# Side-chain changes in a minibinder designed against MraZ

A phenylalanine surrounded by leucines marked the binding site on the target, the transcriptional regulator MraZ from the Microgenomates group. Charged side chains bordered this hydrophobic surface.

Target sequence: MFIGRYYHNLENKGRLAIPKSFRSQLKSGGVITRGLDGCLFLFPASSWKKLSAKLASLPLTNPAARNFTRLLVQQATPLELDSQGRTLIPDHLRSQANLTKKIVVAGALTRIEIWDQSRYHSHLEKLEQDSSQIETAISELNI

The starting design was a 68-residue minibinder with four helices: SLIKLIIKAFKKNPKIGKRLLKLYRKMGGDIEEVLDEAAKQGASDEAIASILLGIVDVEAEEEAEESQ

In silico complex, binder last:
Amino acid sequence: MFIGRYYHNLENKGRLAIPKSFRSQLKSGGVITRGLDGCLFLFPASSWKKLSAKLASLPLTNPAARNFTRLLVQQATPLELDSQGRTLIPDHLRSQANLTKKIVVAGALTRIEIWDQSRYHSHLEKLEQDSSQIETAISELNI
Amino acid sequence: SLIKLIIKAFKKNPKIGKRLLKLYRKMGGDIEEVLDEAAKQGASDEAIASILLGIVDVEAEEEAEESQ
């Protein structure tokens, strides 16, 4: 289970240190791929296996499911930690997430999110604004 | 309807969308219907992906709770 957020710098040739508290959960490997909202997802092998199984069960007649599966799988890269606990983030994923020097590595329970720091904070601000609208709609359902 | 509210929530804040998805499932709803309805409404590929990940997360959390 991944919890908390950590501020790291992107290092030479696209290497990023994984927080020590997250590394033990990645010992069996994992996957880095595109995420949602402009971040990257890093899945431990067990979480990736569950997601892959669910995607394989989806009917192929749903175009959005096909498109999501293509993007997620085709842009996926195996997670490999070096002796210093760093992983390579390939250039195509750095470009996809608009990663610059300052990075946020955030726990998302079953997965890790990797964000450009300024985009991460802009995203949090937007979430707070949108959440107020949804909370009002929830109260109107009287639940 | 609750399905339409869930879809609206996923478009704006997937954490709220997931909370509503859990509620819908506890009420006996079929959470995969949310994905079907979003596709019918022409929701964006990103919204469909967000709902799908929410469904996977709800199922994984239920499996963990049942194992305790």
């Amino acid at each position: 289970m991944f919890i908390g957020r950590y501020y790291h710098n992107l290092e030479n040739k696209g290497r990023l240190a994984i927080p020590k508290s997250f590394r033990s959960q990645l010992k069996s490997g994992g996957v880095i791929t595109r995420g949602l909202d402009g971040c990257l997802f890093l899945f431990p092998a067990s979480s990736w296996k569950k997601l892959s199984a669910k995607l394989a069960s989806l009917p192929l007649t749903n175009p959005a499911a096909r498109n999501f599966t293509r993007l997620l799988v085709q842009q996926a890269t195996p997670l490999e930690l070096d002796s210093q606990g760093r992983t390579l983030i390939p250039d195509h994923l750095r470009s996809q997430a608009n990663l610059t020097k300052k990075i946020v590595v955030a726990g998302a329970l079953t997965r890790i999110e990797i964000w450009d720091q300024s985009r991460y904070h802009s995203h949090l601000e937007k979430l707070e604004q949108d959440s107020s609208q949804i909370e009002t709609a929830i109260s109107e359902l009287n639940i | 309807s609750l399905i339409k509210l869930i879809i609206k929530a996923f478009k704006k804040n997937p954490k709220i969308g997931k909370r509503l998805l859990k509620l819908y499932r506890k009420m006996g709803g079929d959470i995969e219907e949310v994905l079907d309805e979003a596709a019918k409404q022409g929701a964006s590929d990103e919204a469909i992906a967000s709902i799908l990940l929410g469904i996977v997360d709800v199922e994984a959390e239920e499996e963990a709770e049942e194992s305790q």

All structures and outcomes described here were computed, and none came from a binding measurement. A script chose the changes, and each trial was built on, and compared with, the best design so far.

## Trial 1: L35→E and A49→E

Binder L35, in helix 3, had only grazed target L58, while A49, in helix 4, had rested against the site's phenylalanine, F68. With glutamate at both positions, predicted binding was much weaker, and the pair was discarded. The variant could not be placed reliably on the target. Burying a charge against F68 was a plausible cause, although L35→E might also have disturbed the binder's fold.

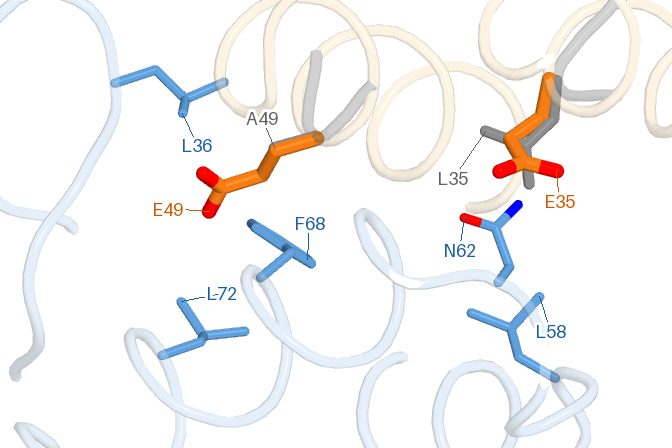
Binder A49→E and L35→E, with the variant overlaid on the earlier pose, showing old side chains in gray, new ones in orange and target L36, L58, N62, F68 and L72 in blue. Each close-up shows one of several predicted models, with close polar atoms joined by dashes; the text counts only contacts that most of the models share.

## Trial 2: K12→Y

In binder helix 1, K12 had lain against target D130 and I134 and hydrogen-bonded to Q133. Tyrosine left predicted affinity about the same and was not kept. It retained the packing without the hydrogen bond, which suggested that this bond was dispensable.

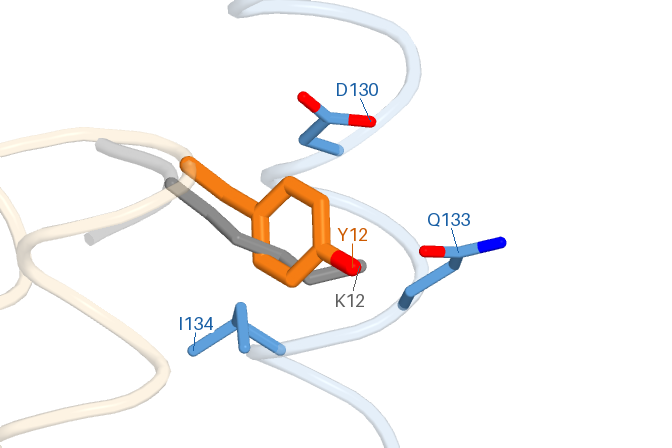
Binder K12→Y beside target D130, Q133 and I134.

## Trial 3: L52→K

Lysine replaced binder L52, a helix 4 residue that had nestled among target L55, L58 and F68. The variant was predicted to bind about as well, and leucine stayed. The binder took a different pose, however, in which K52 had no consistent partner. The result therefore gave no evidence that the hydrophobic patch could accept a charge.

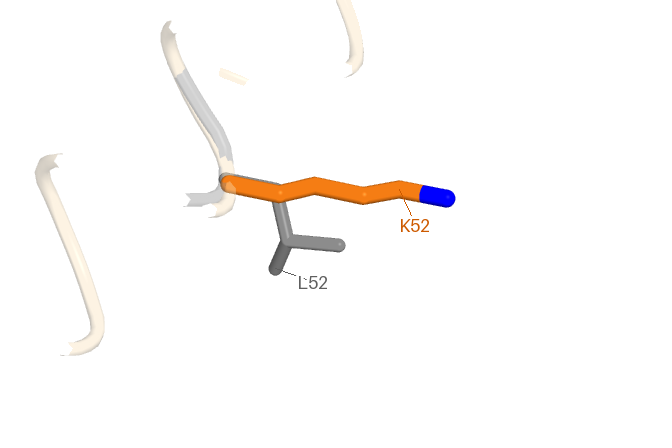
Binder L52→K, with the old binder overlaid on the new pose and no target residue near enough to draw.

## Trial 4: D57→N

Binder D57, in helix 4, had formed a salt bridge with target R111. Predicted affinity fell with asparagine, so the change was dropped. No dependable pose emerged. Because asparagine is close to aspartate in size but neutral, the loss of charge pairing was the likely explanation.

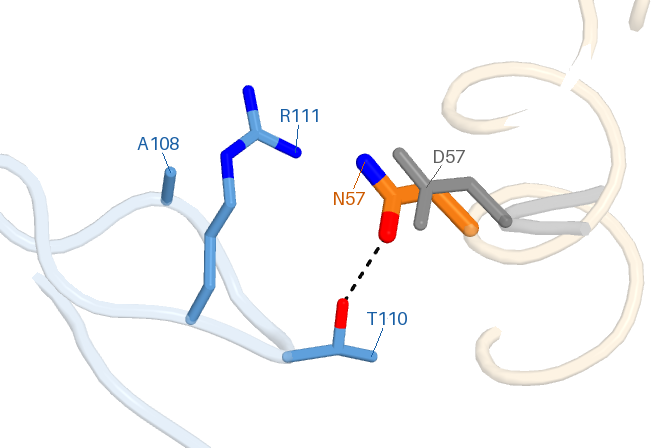
Binder D57→N with target A108, T110 and R111.

## Trial 5: K12→H and E46→N

Binder K12 had contacted target D130, Q133 and I134. E46, in binder helix 4, had hydrogen-bonded to the backbone of target D37 while lying near its negative side chain. The modelled interaction was about as strong as before, and neither change was retained.

H12 packed only against D130, and N46 skimmed target L36 and D37. Elsewhere, binder E61 reached target L109, while binder A9 and V56 lost contact with I134 and L51, respectively. Relief of charge repulsion may have offset the losses.

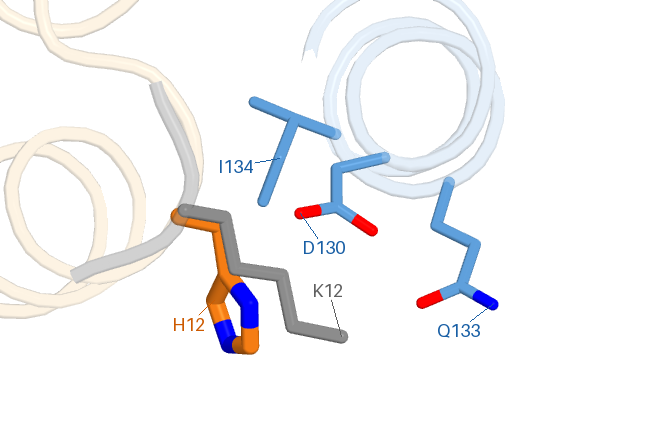
Binder K12→H near target D130, Q133 and I134.

## Trial 6: L53→Y

Binder L53, in helix 4, had occupied a pocket lined by target L36, F41, L51 and F68. The tyrosine variant was a poorer predicted binder and was set aside. Its position on the target was uncertain, but the pocket probably could not accommodate a larger ring with a polar hydroxyl.

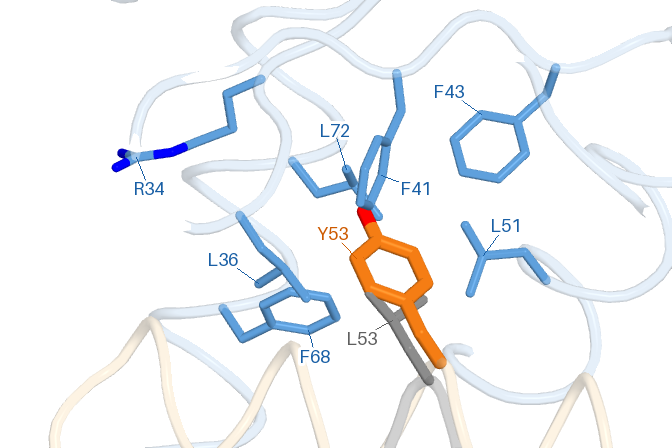
Binder L53→Y among target residues including L36, F41, F43, L51 and F68.

## Trial 7: K8→Q, K12→Y and I16→T

Binder K8 and K12 in helix 1 and I16 in helix 2 had all touched target I134, with K12 also meeting D130 and Q133, and I16 meeting S131. Predicted affinity hardly moved, and the changes were not adopted.

Each new side chain still reached I134, and Y12 kept D130. Binder A9 lost I134, while binder A39 gained target N62. This part of the interface appeared tolerant of varied chemistry.

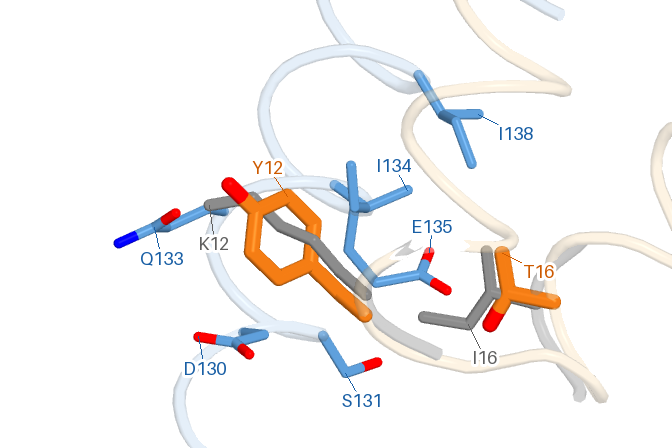
Binder K12→Y and I16→T with target D130, S131, Q133, I134, E135 and I138.

## Trial 8: D45→S

Early in binder helix 4, D45 had hydrogen-bonded to target N67. With serine there, the modelled interaction got stronger, and the variant became the best design so far.

S45 packed against N67, and neighbouring contacts shifted. Binder L53 exchanged target L36 for F43, and binder E61 gained L109, while binder L52 lost L55 and E46 lost its hydrogen bond to target D37. A small, neutral residue may have let the helix settle more favorably.

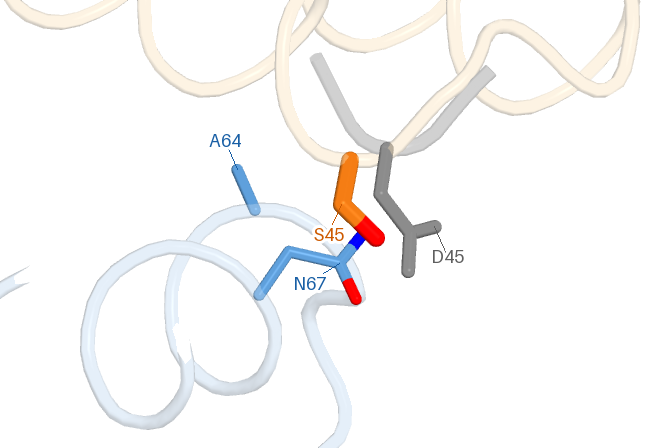
Binder D45→S next to target A64 and N67.

## Trial 9: L2→F and E59→V

Binder L2, in helix 1, had brushed target I143, and E59, in helix 4, had formed a salt bridge with target K54. This variant was predicted to bind worse and was not carried forward.

Neither new residue held a lasting contact. Binder S45 and L53 lost target N67 and F43, respectively, although binder E46, I48 and L52 picked up D37, A65 and L55. Removal of the salt bridge seemed the likelier cause, but the trial did not separate the changes.

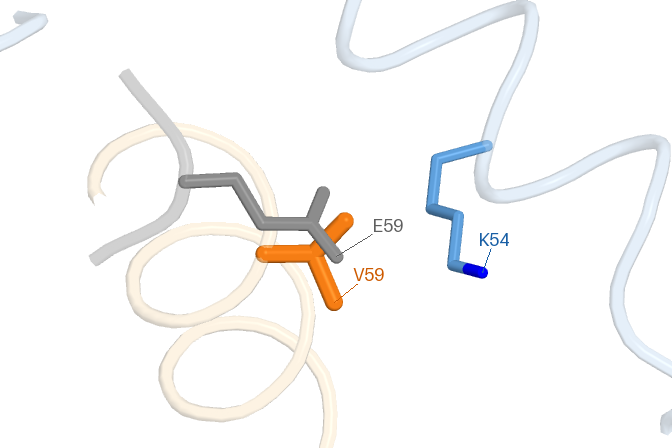
Binder E59→V beside target K54.

## Trial 10: I16→V and M27→E

In binder helix 2, I16 had leaned on target S131 and I134, whereas M27 had no regular partner. Predicted binding was essentially unchanged, and both original residues stayed. V16 kept I134, and E27 made only glancing contact with target I143. Position 16 again seemed to tolerate a smaller branched side chain.

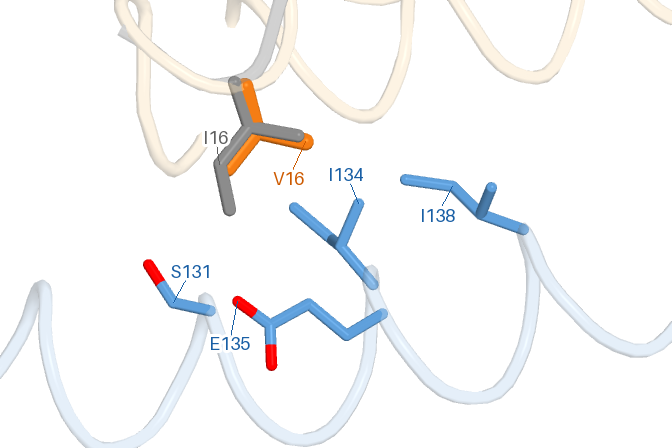
Binder I16→V with target S131, I134, E135 and I138.

## Trial 11: E61→L

Late in binder helix 4, E61 had lain against target L109. Leucine raised predicted affinity and was carried forward.

L61 touched both M1 and L109 of the target, probably suiting these nonpolar neighbours better than a carboxylate had. Binder L52 gained target L51, and V56 gained T110. The improvement came despite binder A9 losing I134 and binder K18 approaching the similarly charged target R111.

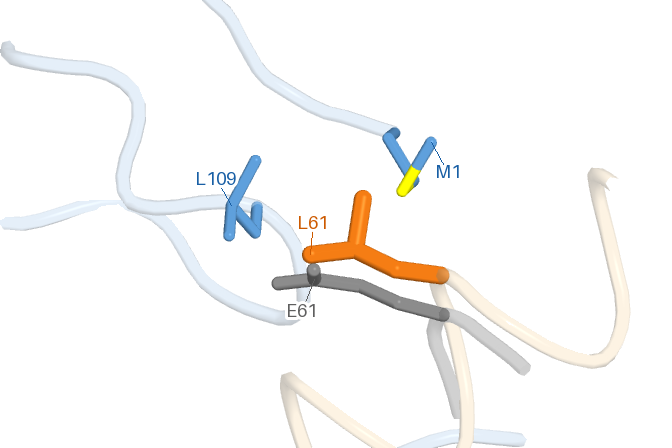
Binder E61→L with target M1 and L109.

## Trial 12: I16→H, D57→W and L61→I

Binder I16 had touched target S131, I134 and E135, and binder L61 had touched M1 and L109. Binder D57 had packed against target L109, hydrogen-bonded to T110 and paired with R111. Predicted affinity fell sharply, and the set was rejected.

No reliable pose was obtained. Replacing the aspartate with a bulky, neutral ring was a likely contributor, consistent with D57→N, although the other changes could have added to the loss.

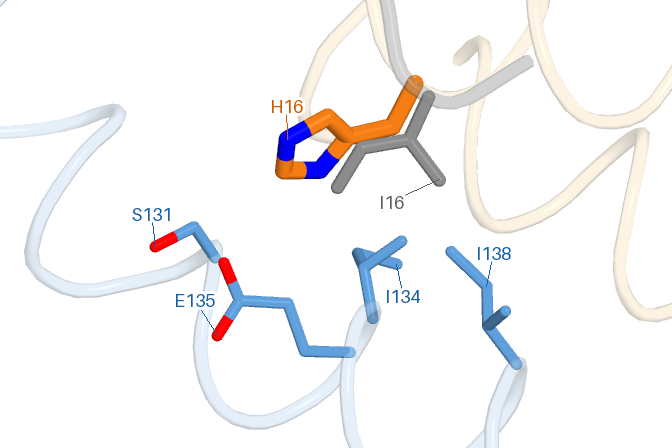
Binder I16→H near target S131, I134, E135 and I138.

## Trial 13: L52→F and V56→F

A turn apart in binder helix 4, L52 had contacted target L51, K54 and L55, and V56 had contacted K54 and T110. The double phenylalanine variant was a better predicted binder and became the best design so far.

F52 kept the leucine's partners and added target L58 and F68, while F56 lay against K50, L51 and T110. Binder L53 lost target F43 and L51. The rings probably covered the leucine-rich surface more fully, though neither could be credited alone.

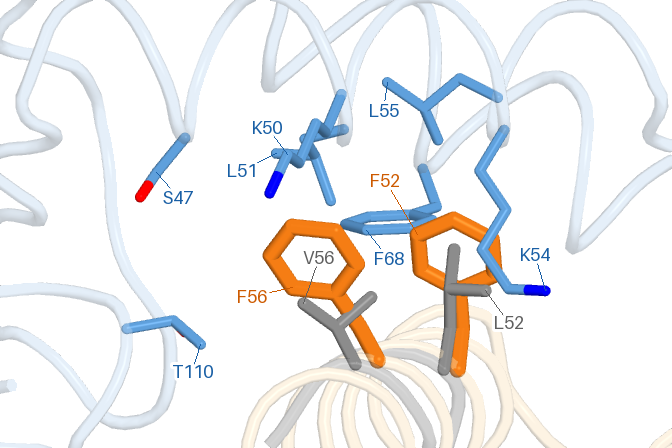
Binder L52→F and V56→F with target S47, K50, L51, K54, L55, F68 and T110.

## Trial 14: E46→R and I48→Y

In binder helix 4, E46 had by now only brushed target L36, and I48 had rested on target A65. Predicted binding was stronger with arginine and tyrosine, and both were kept.

R46 formed a salt bridge with target D37. Y48 spread over target N62, A64 and A65 and hydrogen-bonded to N62. Binder L53 regained F68, and binder K18 no longer lay close to target R111. Complementary charge and broader packing were both plausible contributors.

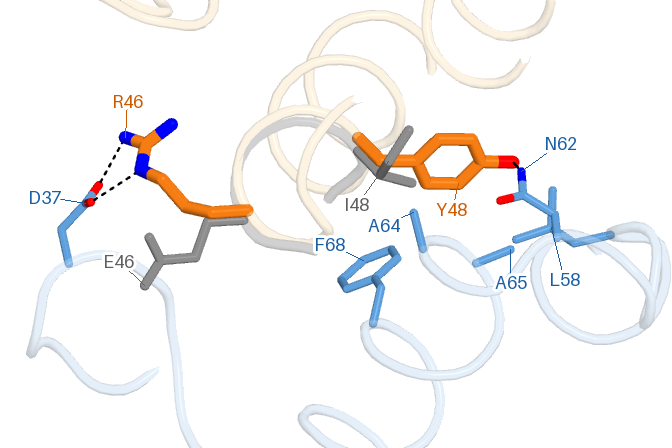
Binder I48→Y and E46→R with target D37, L58, N62, A64, A65 and F68.

## Trial 15: K18→L, K22→R and A49→G

In binder helix 2, K18 had grazed target L109 and K22 had no consistent partner. Binder A49 had packed against target L36 and F68. Predicted affinity rose, and all three changes were carried forward.

L18 still only grazed L109, R22 found no partner, and G49 touched L36 and F68 lightly, so their own contacts did not explain the gain. Binder S45 now packed against target N67 and F68, perhaps because removing the methyl group at position 49 let the helix approach more closely.

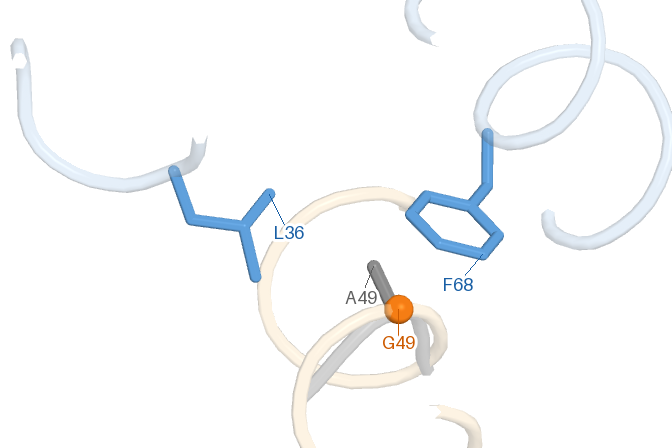
Binder A49→G beside target L36 and F68.

## Trial 16: K40→R and A47→L

Neither K40 in binder helix 3 nor A47 in helix 4 had engaged the target consistently. The variant was a comparable predicted binder and was not kept. The new residues also stayed clear of the target, which probably explained the lack of effect. Binder Y48 gained target L58 but lost its hydrogen bond to N62.

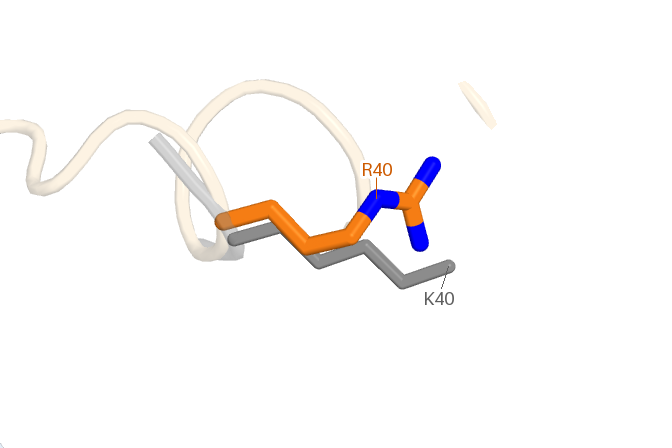
Binder K40→R, with no target residue close enough to be shown.

## Trial 17: L5→F

Binder L5, in helix 1, had sat against target I138 and L141. Phenylalanine made little difference to predicted affinity, and leucine remained. The ring kept I138 and traded L141 for A137, apparently an even exchange of hydrophobic contact.

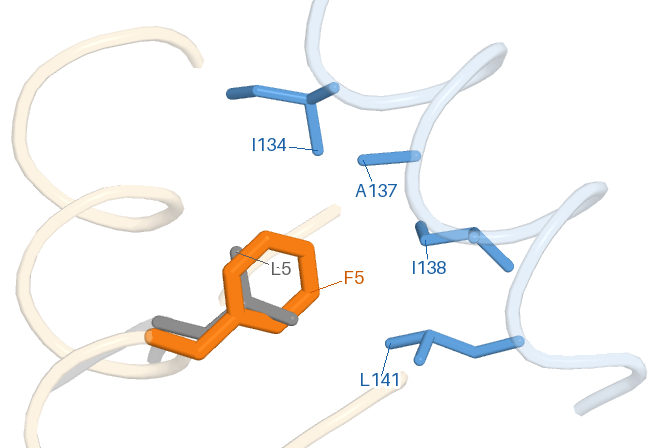
Binder L5→F among target I134, A137, I138 and L141.

## Trial 18: L2→F

Binder L2, which had lightly touched target I143, was this time changed alone. The modelled interaction kept roughly the same strength, and the change was not adopted. F2 packed against I143, a contact that seemed too peripheral to matter. Although obtained in a later design, this result pointed to E59→V as the source of the loss in trial 9.

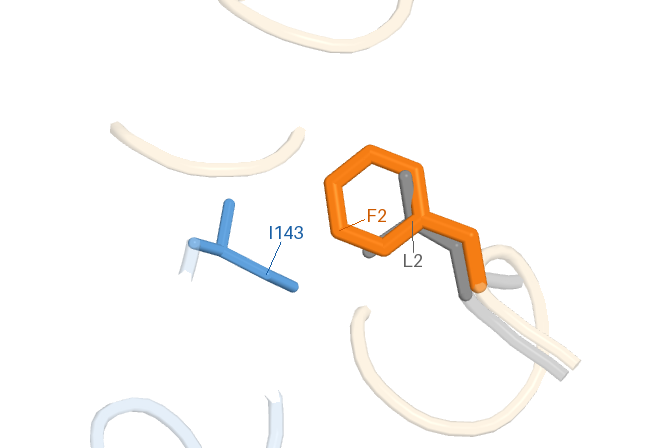
Binder L2→F next to target I143.

## The final design and what the predictions favored

The best design overall came from trial 15: SLIKLIIKAFKKNPKIGLRLLRLYRKMGGDIEEVLDEAAKQGASSRAYGSIFLGIFDVEALEEAEESQ

It carried K18→L, K22→R, D45→S, E46→R, I48→Y, A49→G, L52→F, V56→F and E61→L. It was predicted to bind far better than the starting design, and its interface was modelled with confidence.

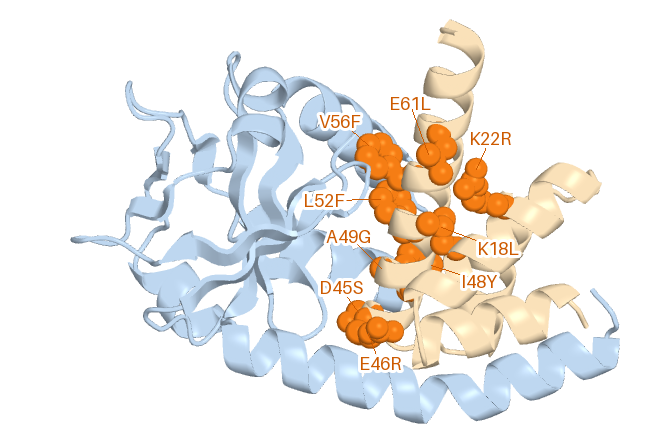
The whole final complex, with the target in pale blue, the binder in pale orange and side chains that differed from the start as orange spheres.

The predictions favored an interface carried mainly by binder helix 4. Phenylalanines at binder positions 52 and 56, tested together, covered the surface around target L51, with F52 reaching F68. Leucine suited position 53, against target F41 and F68, and position 61, against target M1 and L109. Small, neutral residues were favored at positions 45 and 49 near target F68, as was tyrosine at 48 beside target N62, although of these only S45 was tested alone.

Around this core, the favored design matched the target's charges: binder D57 with R111, E32 and E59 with K54, E63 with K50, R46 with D37, and R19 with E135. Binder helices 1 and 2 added more forgiving packing around target I134 and I138. The predictions argued against removing the charge at binder position 57 or placing tyrosine at 53. Less certainly, because other changes accompanied them, they also disfavored losing the acid at 59 and introducing acids at 35 and 49.